The binder covers a largely helical patch on a DUF4325 domain-containing protein from Flavobacteriaceae, where aromatic and aliphatic side chains mix with polar ones beside a short strand. It is a nanobody, numbered sequentially along its chain rather than by an antibody scheme.

Target: MIQIELNKKYGPVISDEESKLIYDELINLIDNNKTVKLNFKDIITMSTKSAKRIFGEIYFKMKPEDFYNRIIIENASSILQEIIYDSIINYSEGENK

Starting nanobody: QVQLAESGGGLVQAGGSLRLSCAASGRTSSILDMGWFRQAPGKERDFVAGIRLVNGSTYYADSVKGRFTITRDNYKNTLYLQMDSLKPEDTAVYYCKGYYPTYSNVLFAPVWGQGTLVTVSS

Predicted structure:
Amino acid sequence: MIQIELNKKYGPVISDEESKLIYDELINLIDNNKTVKLNFKDIITMSTKSAKRIFGEIYFKMKPEDFYNRIIIENASSILQEIIYDSIINYSEGENK
Amino acid sequence: QVQLAESGGGLVQAGGSLRLSCAASGRTSSILDMGWFRQAPGKERDFVAGIRLVNGSTYYADSVKGRFTITRDNYKNTLYLQMDSLKPEDTAVYYCKGYYPTYSNVLFAPVWGQGTLVTVSS
């Protein structure tokens, strides 16, 4: 299992540029059959575009069982959880390419 | 909170059919994914079929492709598993599973039903 401490790597706000880095890292880990724990402790926010790039893209690239078993999202605030959830339900395939 | 309740299990002869139901109650509008799993005696709980609720996409274990069909009824908040051409190796307790945002430490958590027994006699 690979753990990513998002605040330590990117600070309290995930920028659009940083969302591209996170996505690229996740894709590489997924392709290498890794399980990833994303720790959102002390992350204040990210944009809707960033959330769709990270979670909308990844959710639809994976079978549901794989997504829930291999992408573990921890310690996100209630507001951030809503942003992530909305990024999945409002995602248009290919939107962030 | 979300609760799941399975029904429709029973005894059936090989080659027969059954339809399982999974009634969802509570905050069902937030569920992202649902599916069926089964546990044969002495074995681990294995994936059978799933449905992505956001777009209706379905997924099946290779062992049940062409024989089982997962569907949903959004008006009744009910998930179905139509099981045709049943074999003795399909004998198991069948569990309904759902994933929803918990708004707790881990964003997505599974919820399981209590299970319904399917026995396929030869």

All structures and outcomes here are model predictions, untested by experiment. Each candidate is made from, and compared with, the current lead, initially the starting nanobody.

## Position 54

What does Val54→Ile do in CDR2? The valine rests against target Phe60 and Ile89. The substitution is predicted to be neutral and is not kept. Isoleucine touches the same hydrophobic pair, so its extra carbon apparently adds little.

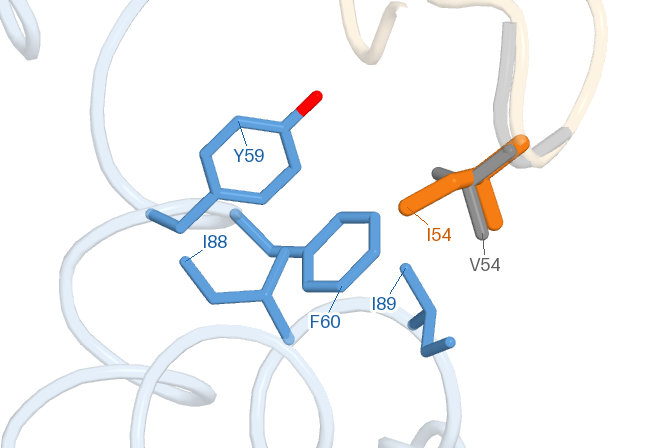
Val54→Ile near target Phe60 and Ile89, with the old side chain gray, the new one orange and target residues blue. Only one of the repeated predictions is pictured each time, with dashes for its possible hydrogen bonds; a bond that most other predictions lack is treated as absent in the text.

## Position 106

How does Val106→His fare in CDR3? The valine only grazes target Ile72, Ile73 and Glu74. Predicted binding is about the same, so the lead stands. Histidine packs against Glu74 and hydrogen-bonds to it, perhaps gaining no more than it loses by giving up water.

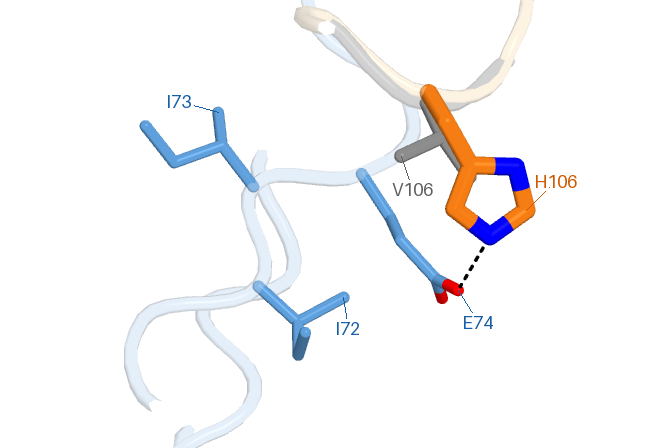
Val106→His beside target Ile72, Ile73 and Glu74.

## Position 99

What happens with Tyr99→Lys? This CDR3 tyrosine lies against target Tyr68. The candidate scores far below the current lead. Lysine still touches Tyr68, and binder Phe108 gains target Tyr85, so the contacts do not explain the drop. A positive charge may be unwelcome here.

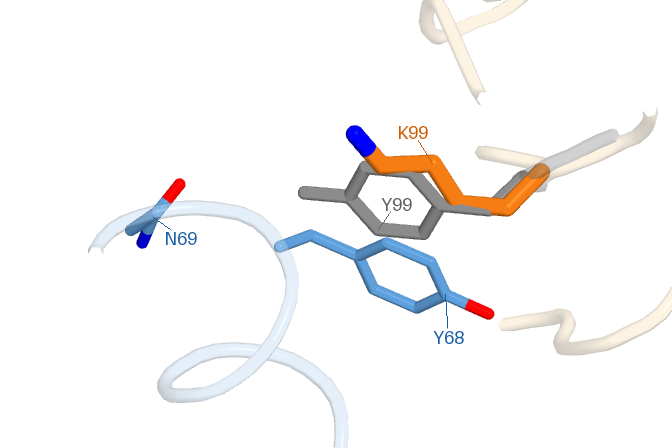
Tyr99→Lys near target Tyr68 and Asn69.

## An acid at 99

And Tyr99→Asp, replacing the same ring against target Tyr68? It is predicted to be neutral, leaving the lead unchanged. Aspartate keeps that contact, while binder Leu32 shifts from target Tyr85 to target Tyr59. A ring seems dispensable in this design, though the choice of replacement matters.

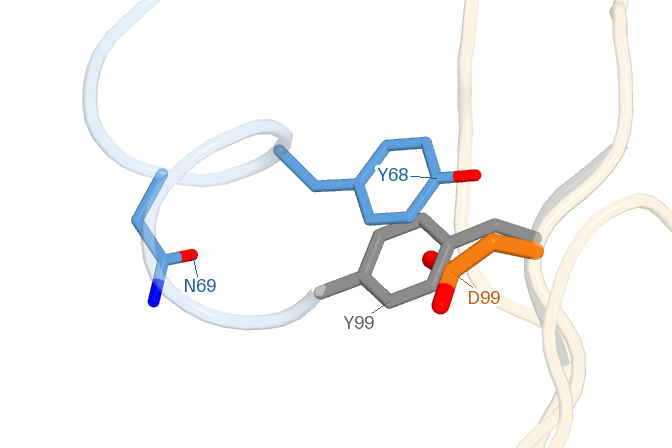
Tyr99→Asp near target Tyr68 and Asn69.

## Position 105

What about Asn105→Ala in CDR3? The asparagine forms a backbone-to-backbone hydrogen bond with target Asn75. The candidate scores level with the lead and is set aside. Alanine makes the same bond, probably because it needs no particular side chain.

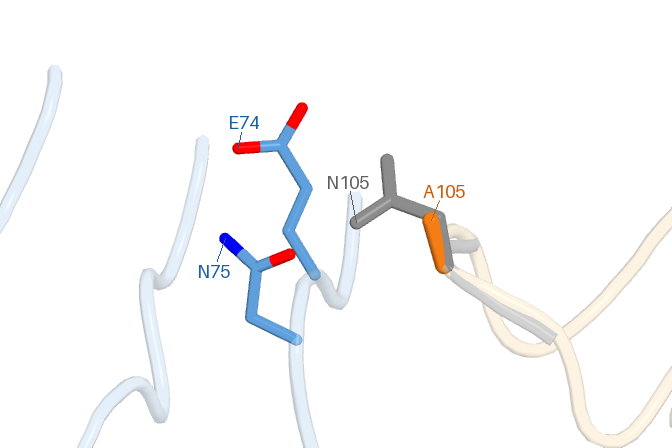
Asn105→Ala beside target Glu74 and Asn75.

## Positions 54 and 57

How does Val54→Ile/Ser57→Lys fare in CDR2? Val54 touches target Phe60 and Ile89, while Ser57 has no lasting target contact. The pair is predicted to be beneficial and becomes the current lead. Ile54 keeps both partners, Lys57 finds no steady one, and binder Tyr103 gains target Ser78. Since Ile54 alone was neutral, the lysine or the combination presumably matters, for reasons the contacts leave unclear.

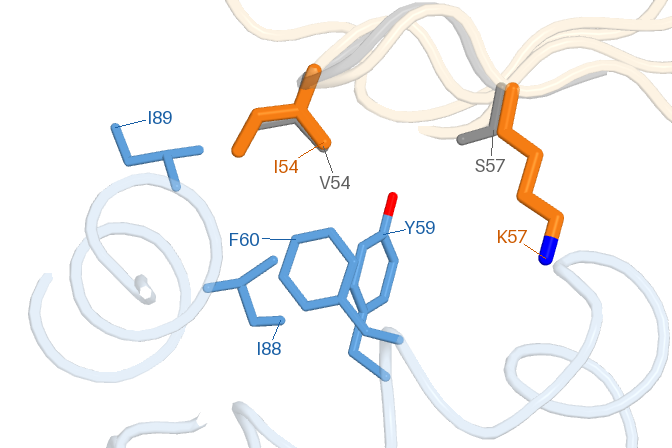
Val54→Ile/Ser57→Lys, with target Tyr59, Phe60, Ile88 and Ile89.

## Positions 104 and 108

What does Ser104→Thr/Phe108→Val do in CDR3? Ser104 makes a backbone hydrogen bond to target Gln81, and Phe108 nestles among target Phe67, Tyr68, Ile73 and Ile88. Predicted binding is far weaker, and the pair is dropped. Thr104 retains the bond, but Val108 reaches only Tyr68, and binder Leu32 trades target Ile88 for Ile89. An underfilled hydrophobic pocket is a likely cause, though neither substitution is tested alone.

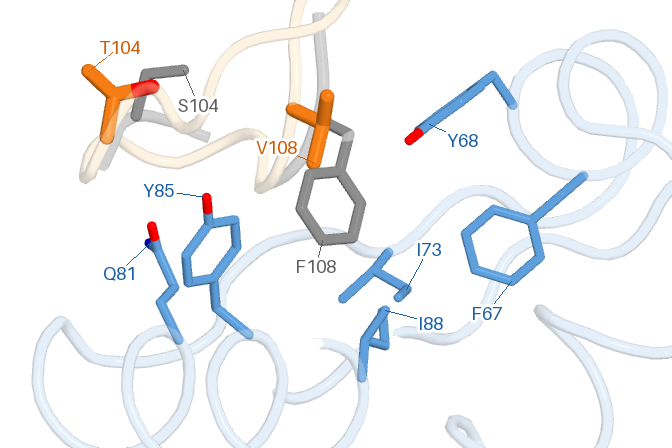
Ser104→Thr/Phe108→Val among target Phe67, Tyr68, Ile73, Gln81 and Ile88.

## Position 33

What follows from Asp33→Val in CDR1? The aspartate hydrogen-bonds to target Tyr59 and Tyr68 and packs against both and Pro64. The substitution is predicted to be strongly deleterious. No reliable bound arrangement emerges, so new contacts cannot be described. Valine's side chain cannot accept hydrogen bonds from the tyrosine hydroxyls, which may contribute.

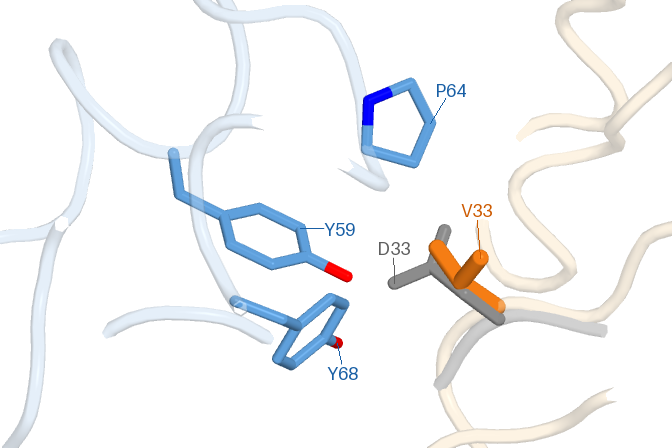
Asp33→Val near target Tyr59, Pro64 and Tyr68.

## Position 107

How does Leu107→Met compare? This CDR3 leucine pairs its backbone with that of target Ile73 and contacts Ile73, Gln81 and Ile84. The candidate is predicted to bind better and takes over as lead. Methionine preserves all of this and also reaches target Tyr85, suggesting that a longer, flexible hydrophobic chain fits the space between strand and helix better.

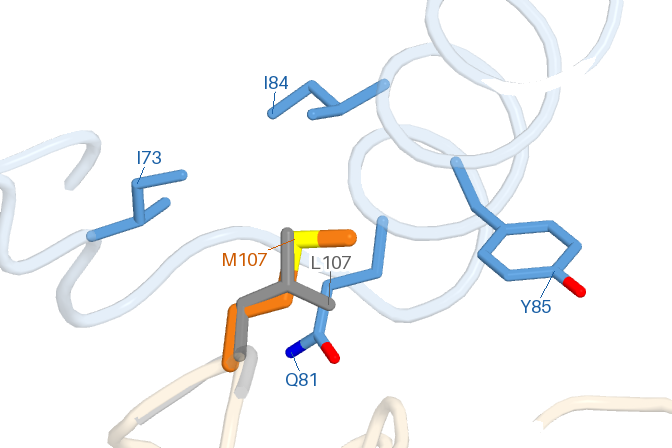
Leu107→Met among target Ile73, Gln81, Ile84 and Tyr85.

## Position 104

What about Ser104→Val, where the serine's backbone bonds to target Gln81? It is predicted to be neutral and is not adopted. The bond survives, although binder Ser29 loses a backbone hydrogen bond to target Tyr85. Tolerance of a branched side chain here points further toward Val108 as the problem in the earlier pair.

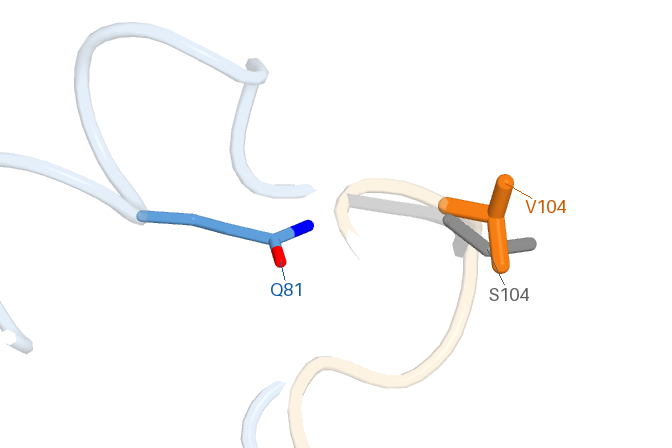
Ser104→Val beside target Gln81.

## Position 52

What does Arg52→Asn do in CDR2? The arginine hydrogen-bonds to target Tyr59 and to the backbones of target Tyr59 and Met62, while lying against Tyr59, Phe60 and Pro64. The change is expected to hurt, so arginine stays. Asparagine retains only a hydrogen bond and packing with target Tyr59, probably being too short for the rest. Binder Asn55 gains target Phe60, but binder Phe108 loses target Ile73.

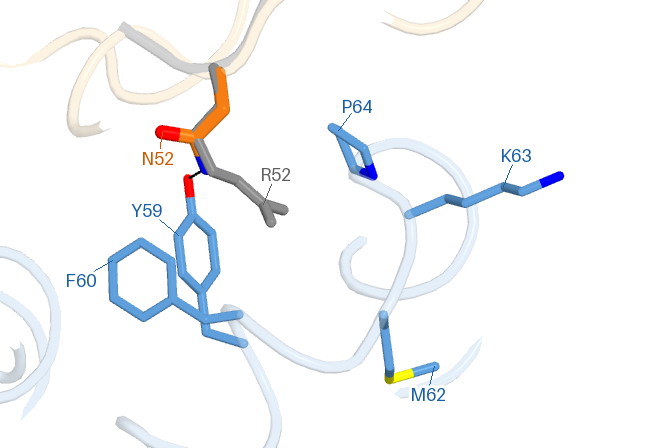
Arg52→Asn near target Tyr59, Phe60, Met62 and Pro64.

## Leucine at 33

How does Asp33→Leu fare? The aspartate bridges target Tyr59 and Tyr68 and touches Pro64. Predicted binding is weaker, and the lead holds. Leucine packs against target Pro64, Glu65 and Tyr68 but makes neither hydrogen bond. Binder Arg52 also loses a bond to target Tyr59, and binder Ser30 one to target Tyr85. As with valine, a hydrophobic chain seems a poor substitute in this polar network.

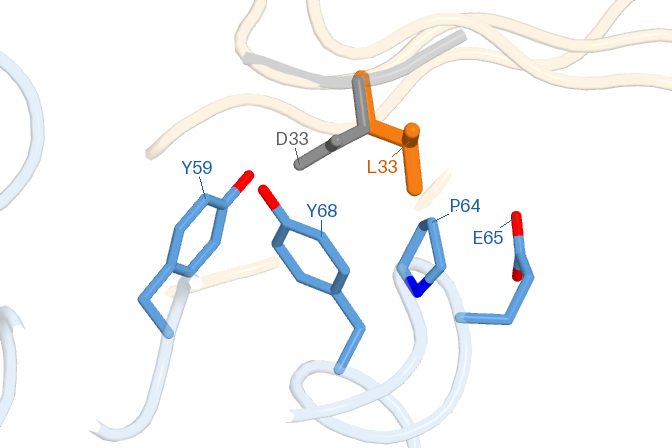
Asp33→Leu among target Tyr59, Pro64, Glu65 and Tyr68.

## Position 102

What happens with Thr102→Asn in CDR3? The threonine merely brushes target Gln81. The substitution is expected to help and is carried forward. Asparagine is just as peripheral, while binder Ser30 and Met107 lose their links to target Tyr85, and binder Asp33 stops packing against target Tyr59. These contacts do not account for the gain; an effect on loop shape is possible.

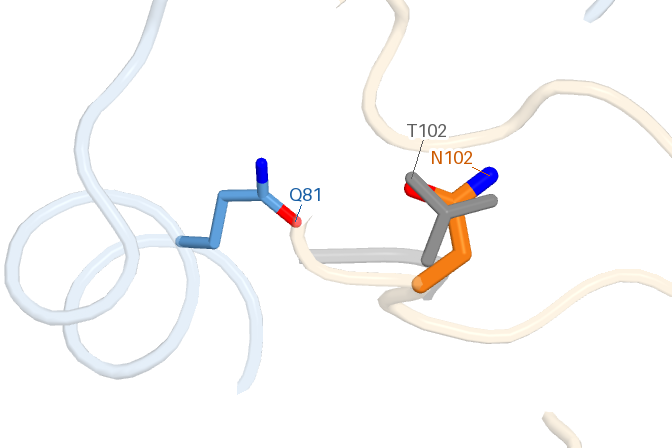
Thr102→Asn beside target Gln81.

## Positions 33 and 103

What comes of Asp33→Asn/Tyr103→Asn? Asp33 bonds to the two target tyrosines and touches Pro64. Tyr103, in CDR3, covers target Ser78, Gln81 and Glu82, hydrogen-bonding to Glu82 and, through its backbone, to Gln81. The candidate scores far below the lead and is discarded. Asn33 keeps both bonds but loses Pro64, and Asn103 keeps only the backbone bond. Binder Arg52 also loses Pro64 and a bond to target Tyr59. The missing charge, the missing ring or both could be responsible.

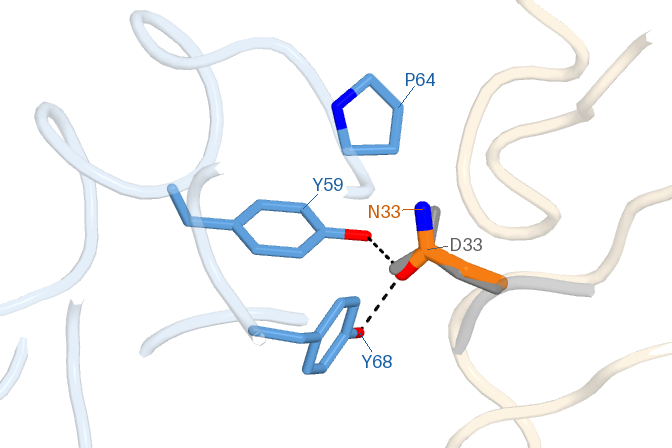
Asp33→Asn near target Tyr59, Pro64 and Tyr68.

## Positions 52 and 102

How does Arg52→Tyr/Asn102→Ser compare? Arg52 spans target Tyr59, Phe60, Met62 and Pro64, while Asn102 hardly meets target Gln81. The pair is predicted to bind far worse and is not kept. Tyr52 retains the packing and both bonds to the target backbone, but loses the other bond to target Tyr59. Ser102 stays peripheral, and binder Tyr99 loses its packing against target Glu65. Arginine's charge may matter, but the two substitutions cannot be separated.

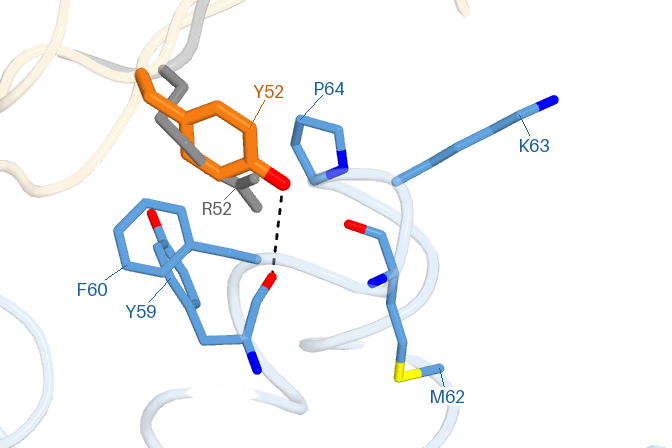
Arg52→Tyr near target Tyr59, Phe60, Met62 and Pro64.

## Valine at 99

What about Tyr99→Val? In the current lead, the tyrosine touches target Tyr68 and Glu65 and hydrogen-bonds to the latter. The substitution is predicted to be deleterious, so tyrosine remains. Valine contacts only Tyr68. Losing Glu65 plausibly explains the cost, since aspartate was tolerated in a design that lacked this interaction.

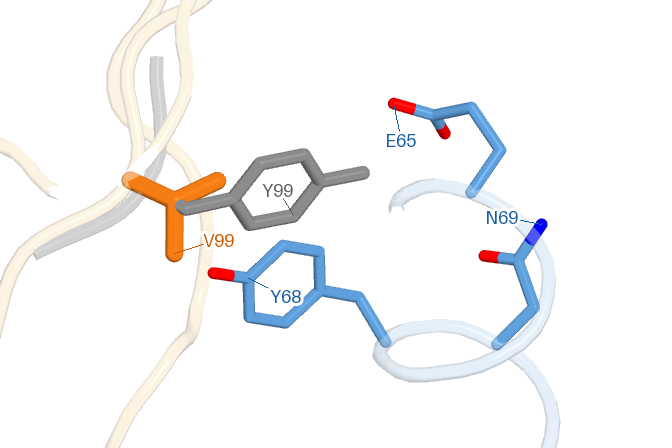
Tyr99→Val near target Glu65, Tyr68 and Asn69.

## Positions 99 and 108

What does Tyr99→Phe/Phe108→Trp do? Tyr99 engages target Glu65 and Tyr68, and Phe108 sits against target Phe67, Tyr68 and Ile73. Predicted binding is much weaker, and the lead is unchanged. Phe99, lacking the hydroxyl, loses Glu65, as does binder Phe47. Trp108 adds target Tyr85 and Ile88, and binder Met107 regains Tyr85. The lost hydrogen bond, crowding by tryptophan or both may outweigh the extra packing.

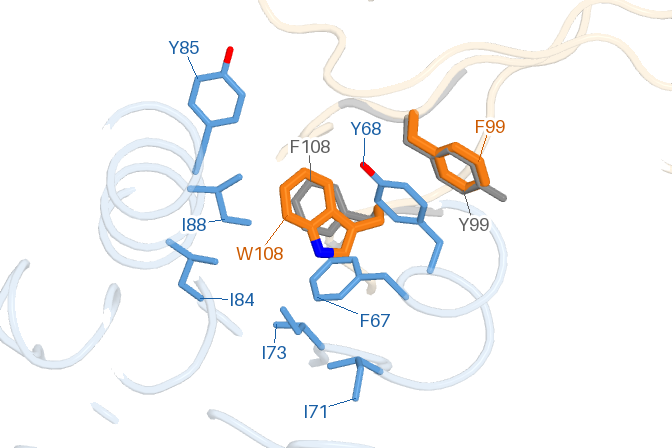
Tyr99→Phe/Phe108→Trp, with target Phe67, Tyr68, Ile73, Tyr85 and Ile88.

## The resulting design

The best design carries Val54→Ile/Ser57→Lys/Thr102→Asn/Leu107→Met. It is predicted to bind far better than the starting nanobody, with a confidently modelled interface.

Final nanobody: QVQLAESGGGLVQAGGSLRLSCAASGRTSSILDMGWFRQAPGKERDFVAGIRLINGKTYYADSVKGRFTITRDNYKNTLYLQMDSLKPEDTAVYYCKGYYPNYSNVMFAPVWGQGTLVTVSS

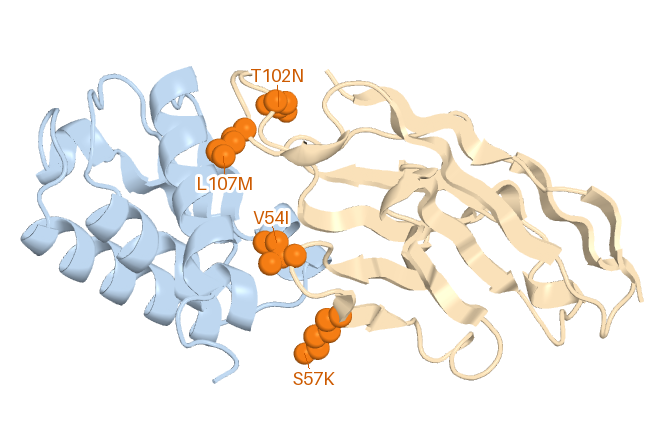
The final complex, with the target pale blue, the binder pale orange and side chains that differ from the start as orange spheres.

## What the target wants

Around target Tyr59, Pro64 and Tyr68, the predictions favor a polar network from binder Asp33 and the long, charged Arg52. Target Glu65 takes a hydrogen bond from binder Tyr99 and a salt bridge from binder Lys97.

They also favor fitted hydrophobic side chains on the binder: methionine at 107 against target Ile73 and Ile84, valine or isoleucine at 54 against target Phe60 and Ile89, and probably phenylalanine at 108. Binder Tyr103 over target Gln81 and Glu82 also looks worth keeping, although it and Phe108 were changed only in pairs. Binder Leu32 and Pro101 cover target Tyr85 but were never varied.

Binder positions 104 and 105 bond through their backbones and, like 106, tolerate the single substitutions tried. Lys57, alongside Ile54, and Asn102 are favored despite little direct contact. The predictions argue against valine or leucine at 33, asparagine at 52, and lysine or valine at 99, and against assuming that more contacts mean stronger binding.